User: What surface of this bacterial growth inhibitor does the nanobody cover?

Target: MPNTIGSKFGDVVLVPFPFTDQTVSKKRPAVVVSSDAYHRDRPDVIVAAITSRIAKTAVSVGDVLIEDWREAGLVKASLIKPVFTTVEQRLILRKLGALQPTDLVALRTAIQQVIG

Starting nanobody: QVQLVETGGGLVQAGGSLRLSCAASGRTFRDYYMAWFRQAPGTEREFVALISRKGIAVYADSVKGRFVISRDNDKNMAYLQMNSLKSEDTAIYYCGALNPGKRVFIGLPETYDYWGQGTQVTVSS

Computed backbone of the complex, before any changes:
């Protein structure tokens, strides 16, 4: 049961998100990529990882540079990485903001290109 | 549309510096992401750096800390300052323009709308 009232596609949230390293779990920003219809029927959301470590991250297939990061509630320039995970809605720590329109379009395109 | 012309390539000794310039023609330069790619003989064109419309820069790991991408929207110019050059930086360098509405994979050459003809950079020891 969602208690954060309407997690929506494009919401920027803070979650306990596992690294690709199997031994570490960290709190990090992420963007909701599951649909509103999904959220109505399920107690979880699917999120994509956000990283501010742009200088250390190789640019690869599926990376989305967030243009309006400040307006999205982030404190630094950031990338959306195609690292997806399912998180129970009750584990969302807080909403930081939401992607702005041009970044939302980029995210939808990236999901279609990466997932299909 | 947009036409791109690179300049500033040449021969330079290892450890040296070069500054590449990309002159864009077209009224909408400020609406594009600008990027530099490079291609050595026998290899595929590889991503070097990108700068967003708002000045956010992204770099390949191989050039971080040595190269700086920048842009001047008033002059329709993009630049690549290359410092501490190494022999492995030898390549033809291409300037590319990416429409943000078509962007998904900023590191893939196929996603770019316009390319320049390239400028040769040769780093000798």

Model: It covers a mostly looped stretch of the target, from I54 to D68, and a helical face from T102 to V114. Numbering is sequential along each chain, not by an antibody scheme. The structures and outcomes here all come from computation, not measurement. Each mutant is compared with the working design, the best so far.

User: What does Y33N do in the binder's CDR1?

Model: It is predicted to be deleterious. Y33 lies against target E67 and hydrogen-bonds to it. Asparagine is shorter and has no ring, but this mutant cannot be placed reliably on the target, so its contacts are unknown.

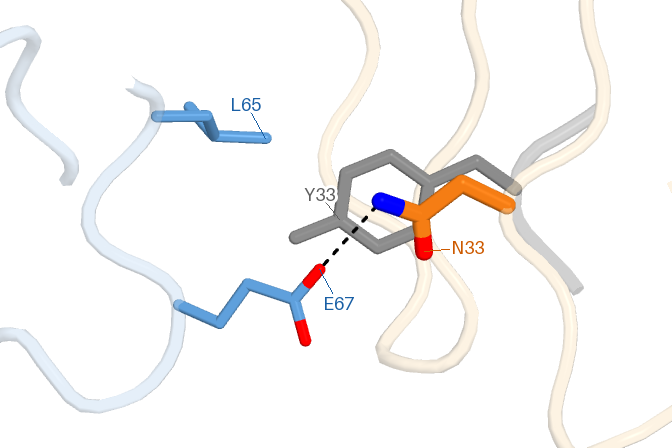
Y33N near target L65 and E67, with the old side chain gray, the new one orange and target residues blue. In every panel, a dashed line is a polar contact in that particular model; some don't hold up in repeat predictions, and the text doesn't count them.

User: And I106M, in CDR3?

Model: That is a predicted gain, and it becomes the working design. Both side chains rest on target V59, while binder F105 trades target G62 for T109. Unbranched, flexible methionine may fit this hydrophobic spot more comfortably.

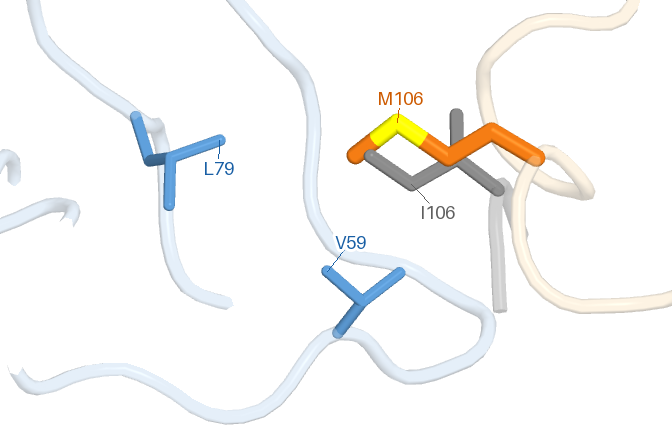
I106M beside target V59 and L79.

User: What about K54Y in CDR2?

Model: It is predicted to be neutral and is not kept. Tyrosine retains the lysine's contact with target E67 but gives up the salt bridge to target D68. Either that charge pair matters little, or new CDR3 contacts compensate.

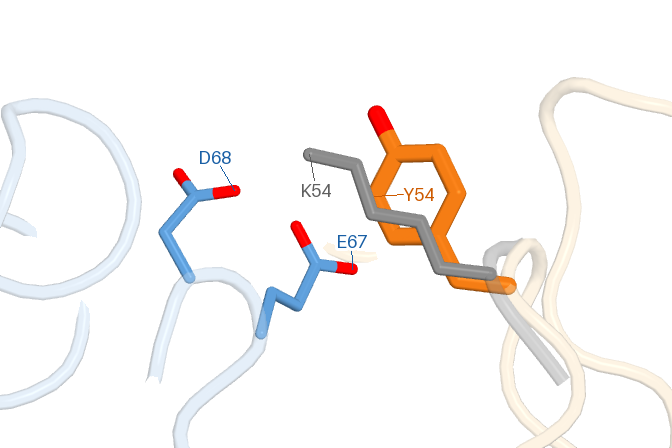
K54Y with target E67 and D68.

User: How does G107T in CDR3 fare?

Model: It ranks higher and is carried forward. Glycine only grazes target V59, whereas threonine sits against both V59 and S60, plausibly filling unused space. Other contacts rearrange too, with framework K64 of the binder gaining a hydrogen bond to the target's I54 backbone.

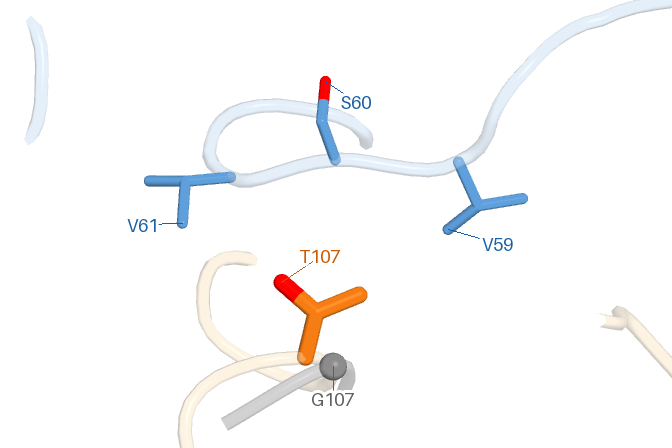
G107T alongside target V59, S60 and V61.

User: What happens with V104I, in the same loop?

Model: The ranking is essentially unchanged, so valine stays. Isoleucine preserves the backbone hydrogen bond to target G62 and contact with A110, exchanging target V64 for T109 and Q113. Reaching farther along the helix seems to bring no net benefit.

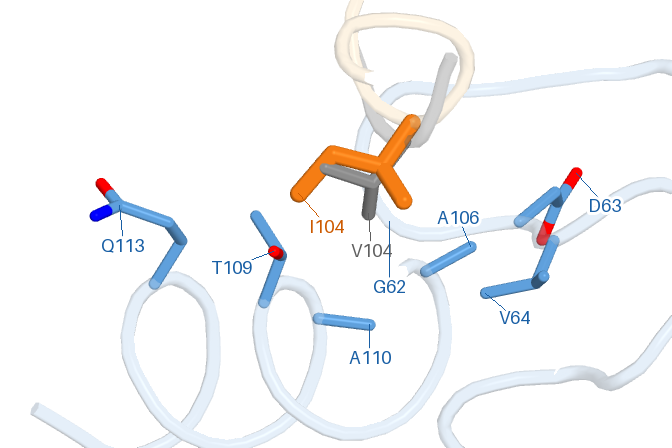
V104I among target G62, V64, T109, A110 and Q113.

User: What does Y33N do in the current working design?

Model: It is predicted to weaken binding here as well. This time there is a structure to interpret: asparagine scarcely reaches target E67, losing the tyrosine's hydrogen bond and close packing. Binder K54 and R103 gain contact with E67, apparently without making up for the ring.

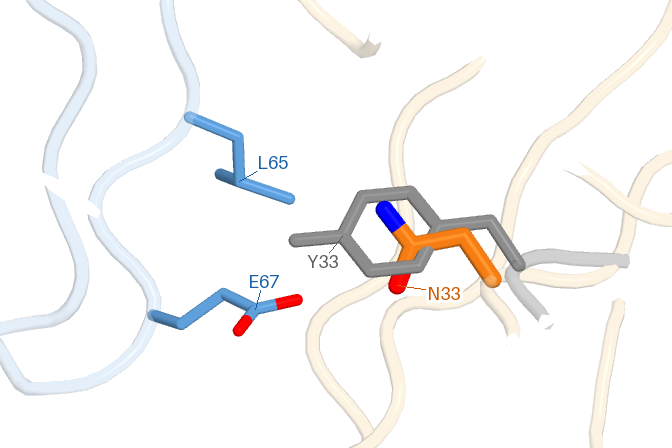
Y33N near target L65 and E67.

User: And Y33P?

Model: That is a large predicted loss. Proline makes no lasting contact with the target, leaving E67 without its aromatic partner. It also restricts the backbone and lacks an amide hydrogen, which could disturb the binder's local fold.

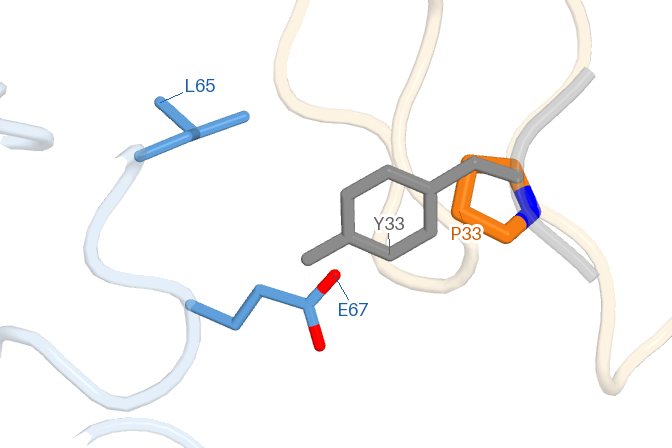
Y33P with target L65 and E67.

User: What about F105D/T107R, both in CDR3?

Model: The pair ranks lower. F105 lies against target V61 and Q113, while aspartate offers only a hydrogen bond to Q113. Arginine maintains the threonine's contacts with target V59 and S60, though binder K64 loses hydrogen bonds to the target backbone. Replacing a hydrophobic ring with a charge is a plausible cost, but the two substitutions cannot be separated.

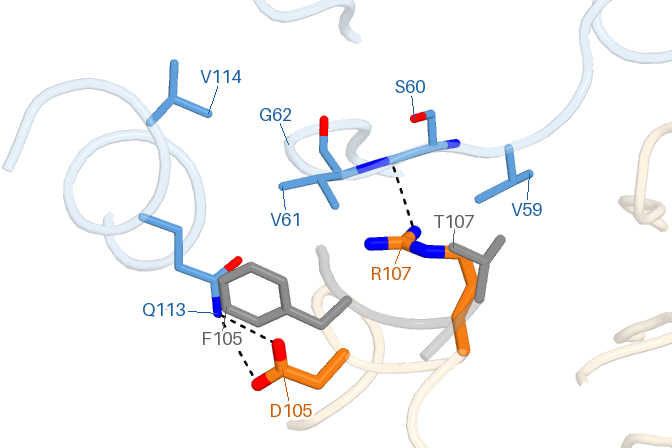
F105D/T107R near target V59, S60, V61 and Q113.

User: Does I56S in CDR2 change anything?

Model: It is expected to bind about as well, and isoleucine stays. I56 touches target L65, E67 and A77, whereas serine reaches only L65. The extra hydrophobic bulk appears dispensable, although small gains elsewhere may mask a cost.

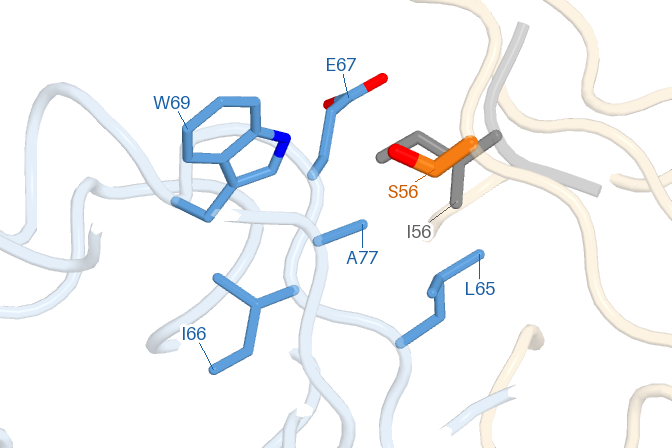
I56S beside target L65, E67 and A77.

User: How does Y33H compare?

Model: This mutant is expected to be a weaker binder. Histidine still lies against target E67, but without the hydrogen bond. Binder R103 also loses its salt bridge to target D103, and backbone hydrogen bonds to target L65 and G62 disappear. A smaller, more polar ring may support the neighboring CDR3 less well.

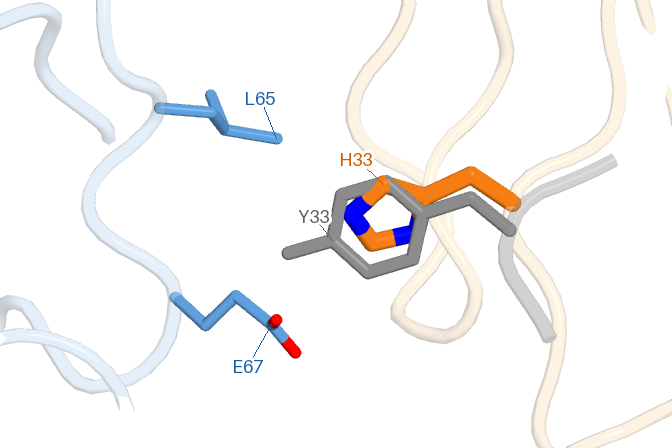
Y33H near target L65 and E67.

User: What if M106I restores the original residue?

Model: The reversal is predicted to be deleterious, so methionine stays. Either residue touches target V59, and with isoleucine, binder V104 loses target V64 while other contacts form. The contacts do not clearly explain the preference, but it agrees with the earlier comparison.

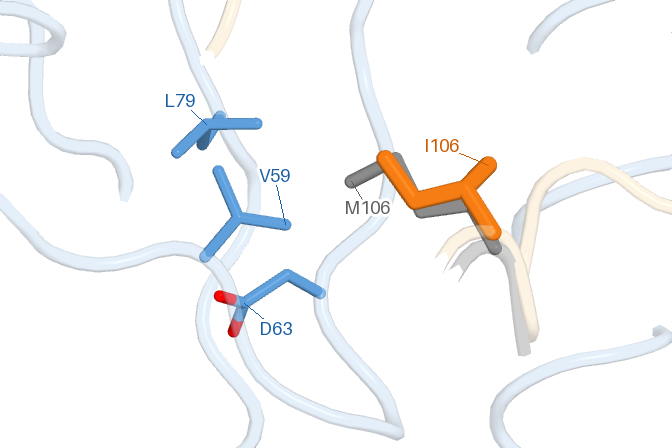
M106I with target V59, D63 and L79.

User: And V104G?

Model: It is predicted to strengthen binding and joins the working design. The valine's packing against target G62, V64 and A110 goes, but the backbone hydrogen bond to G62 survives. Meanwhile, binder F105 gains target V114, and binder R103 gains target A106. Since isoleucine brought no benefit here, the backbone may be what counts, with glycine letting its neighbors settle.

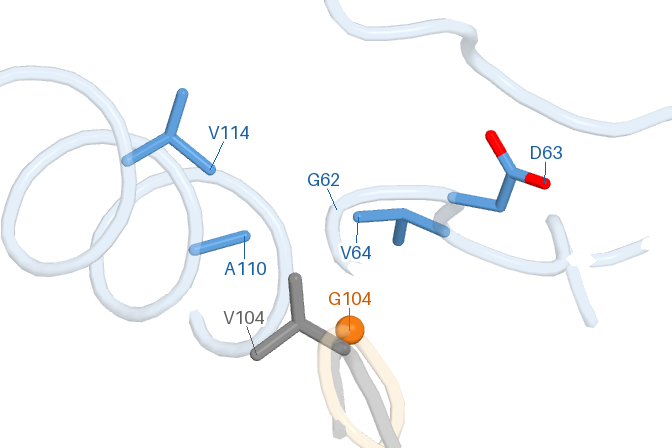
V104G among target G62, V64, A110 and V114.

User: What does F105I do next door?

Model: It gives a predicted loss. Phenylalanine spans target V61, Q113 and V114, while isoleucine keeps Q113 and picks up T109 but leaves both valines. Hydrophobicity alone seems insufficient, and the ring's reach from loop to helix probably matters.

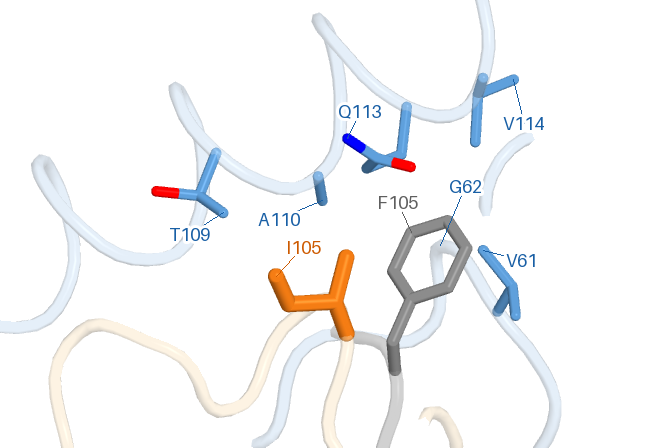
F105I near target V61, T109, Q113 and V114.

User: What about Y33F/G101V, in CDR1 and CDR3?

Model: Together they are predicted to be beneficial, and both are kept. Phenylalanine stays against target E67 without the tyrosine's hydrogen bond. Binder S52 now supplies one to E67, and binder R53 also packs there. At binder position 101, glycine merely brushes the target helix, whereas valine rests on target V105. Neither substitution can be credited alone, but the tyrosine hydroxyl appears dispensable in this setting.

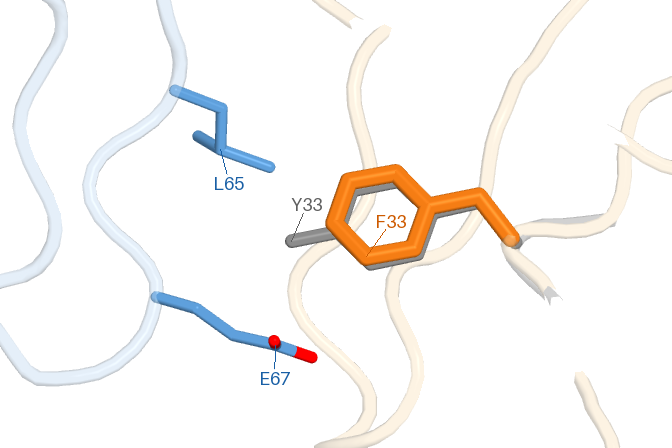
The Y33F substitution beside target L65 and E67.

User: How does R103W in CDR3 turn out?

Model: It ranks far lower. Arginine forms a salt bridge with target D103, hydrogen-bonds to the target backbone at L65 and T102, and lies along V64, L65 and A106. Tryptophan packs against target D63, V64, L65 and L79 but makes none of those polar links. The binder shifts, and its V58 loses target I54 and V59, suggesting that arginine anchors the orientation.

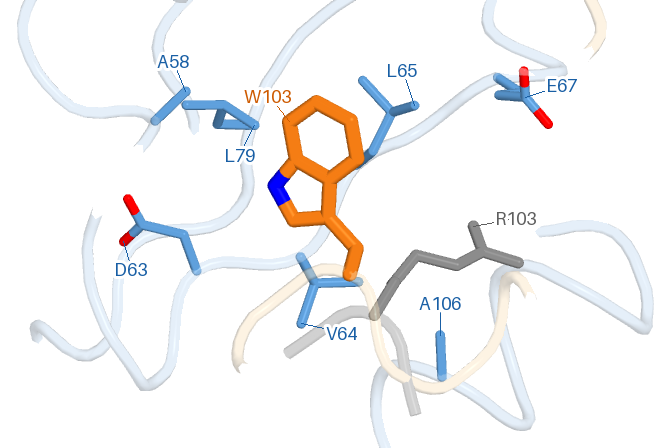
R103W among target D63, V64, L65, L79 and A106.

User: And S52K in CDR2?

Model: It is predicted to be strongly deleterious. Serine nestles against target E67 and hydrogen-bonds to it, while the lysine mutant has no dependable modelled placement. A positive charge might seem to suit this acidic patch, but lysine may simply be too long for the space.

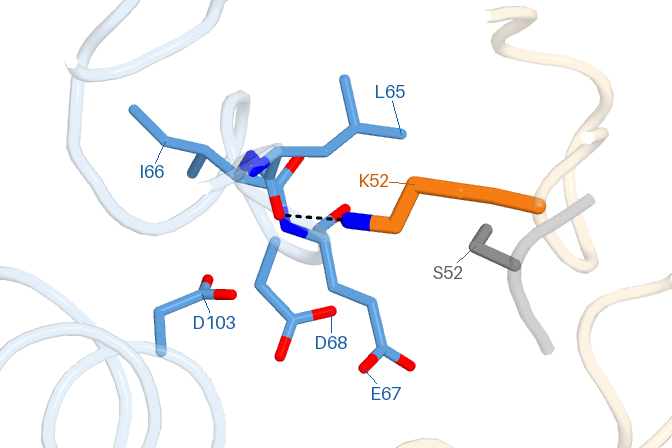
S52K near target L65, E67, D68 and D103.

User: What does V101M do in CDR3?

Model: The predicted effect is neutral, so valine remains. Both side chains rest on target V105, and methionine's extra length finds no new partner. This spot seems to accept either hydrophobic shape.

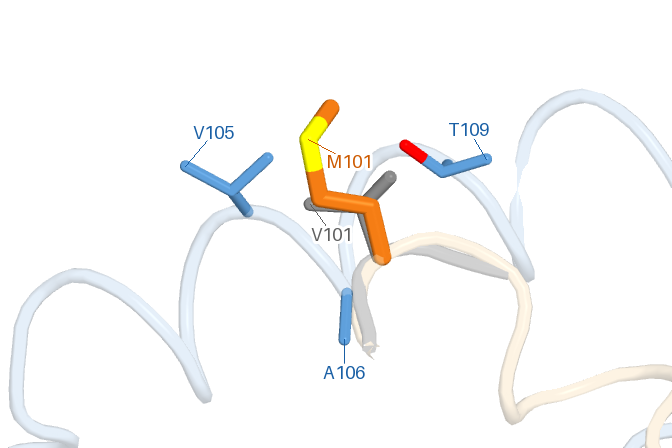
V101M beside target V105, A106 and T109.

User: Which design is best overall?

Model: The one carrying Y33F/G101V/V104G/I106M/G107T. It ranks far above the start and has a confidently predicted interface, though whether it really binds is unknown.

Its sequence is: QVQLVETGGGLVQAGGSLRLSCAASGRTFRDYFMAWFRQAPGTEREFVALISRKGIAVYADSVKGRFVISRDNDKNMAYLQMNSLKSEDTAIYYCGALNPVKRGFMTLPETYDYWGQGTQVTVSS

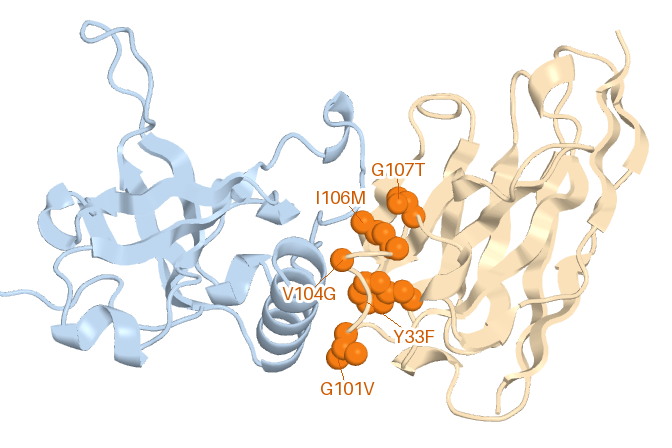
The final complex, with the target pale blue, the binder pale orange and side chains that differ from the start as orange spheres.

User: So what does this target want from a binder?

Model: The predictions favor a snug fit around target E67, with a six-membered aromatic ring at binder position 33 and a small hydrogen-bonding serine at 52, next to the salt bridge from binder R53. They also favor arginine at binder position 103, linking the target's D103 and nearby backbone.

Further along the binder's CDR3, they favor glycine at 104, bonded through its backbone to target G62, and phenylalanine at 105, spanning target V61 and V114. Methionine at binder position 106 and threonine at 107 suit the surface around target V59. Binder position 101 accepts valine or methionine against target V105, and binder positions 54 and 56 tolerate the substitutions tried.

The binder substitutions to avoid, by these predictions, are asparagine, histidine or proline at 33, lysine at 52, tryptophan at 103, isoleucine at 105 or 106, and the charged pair F105D/T107R.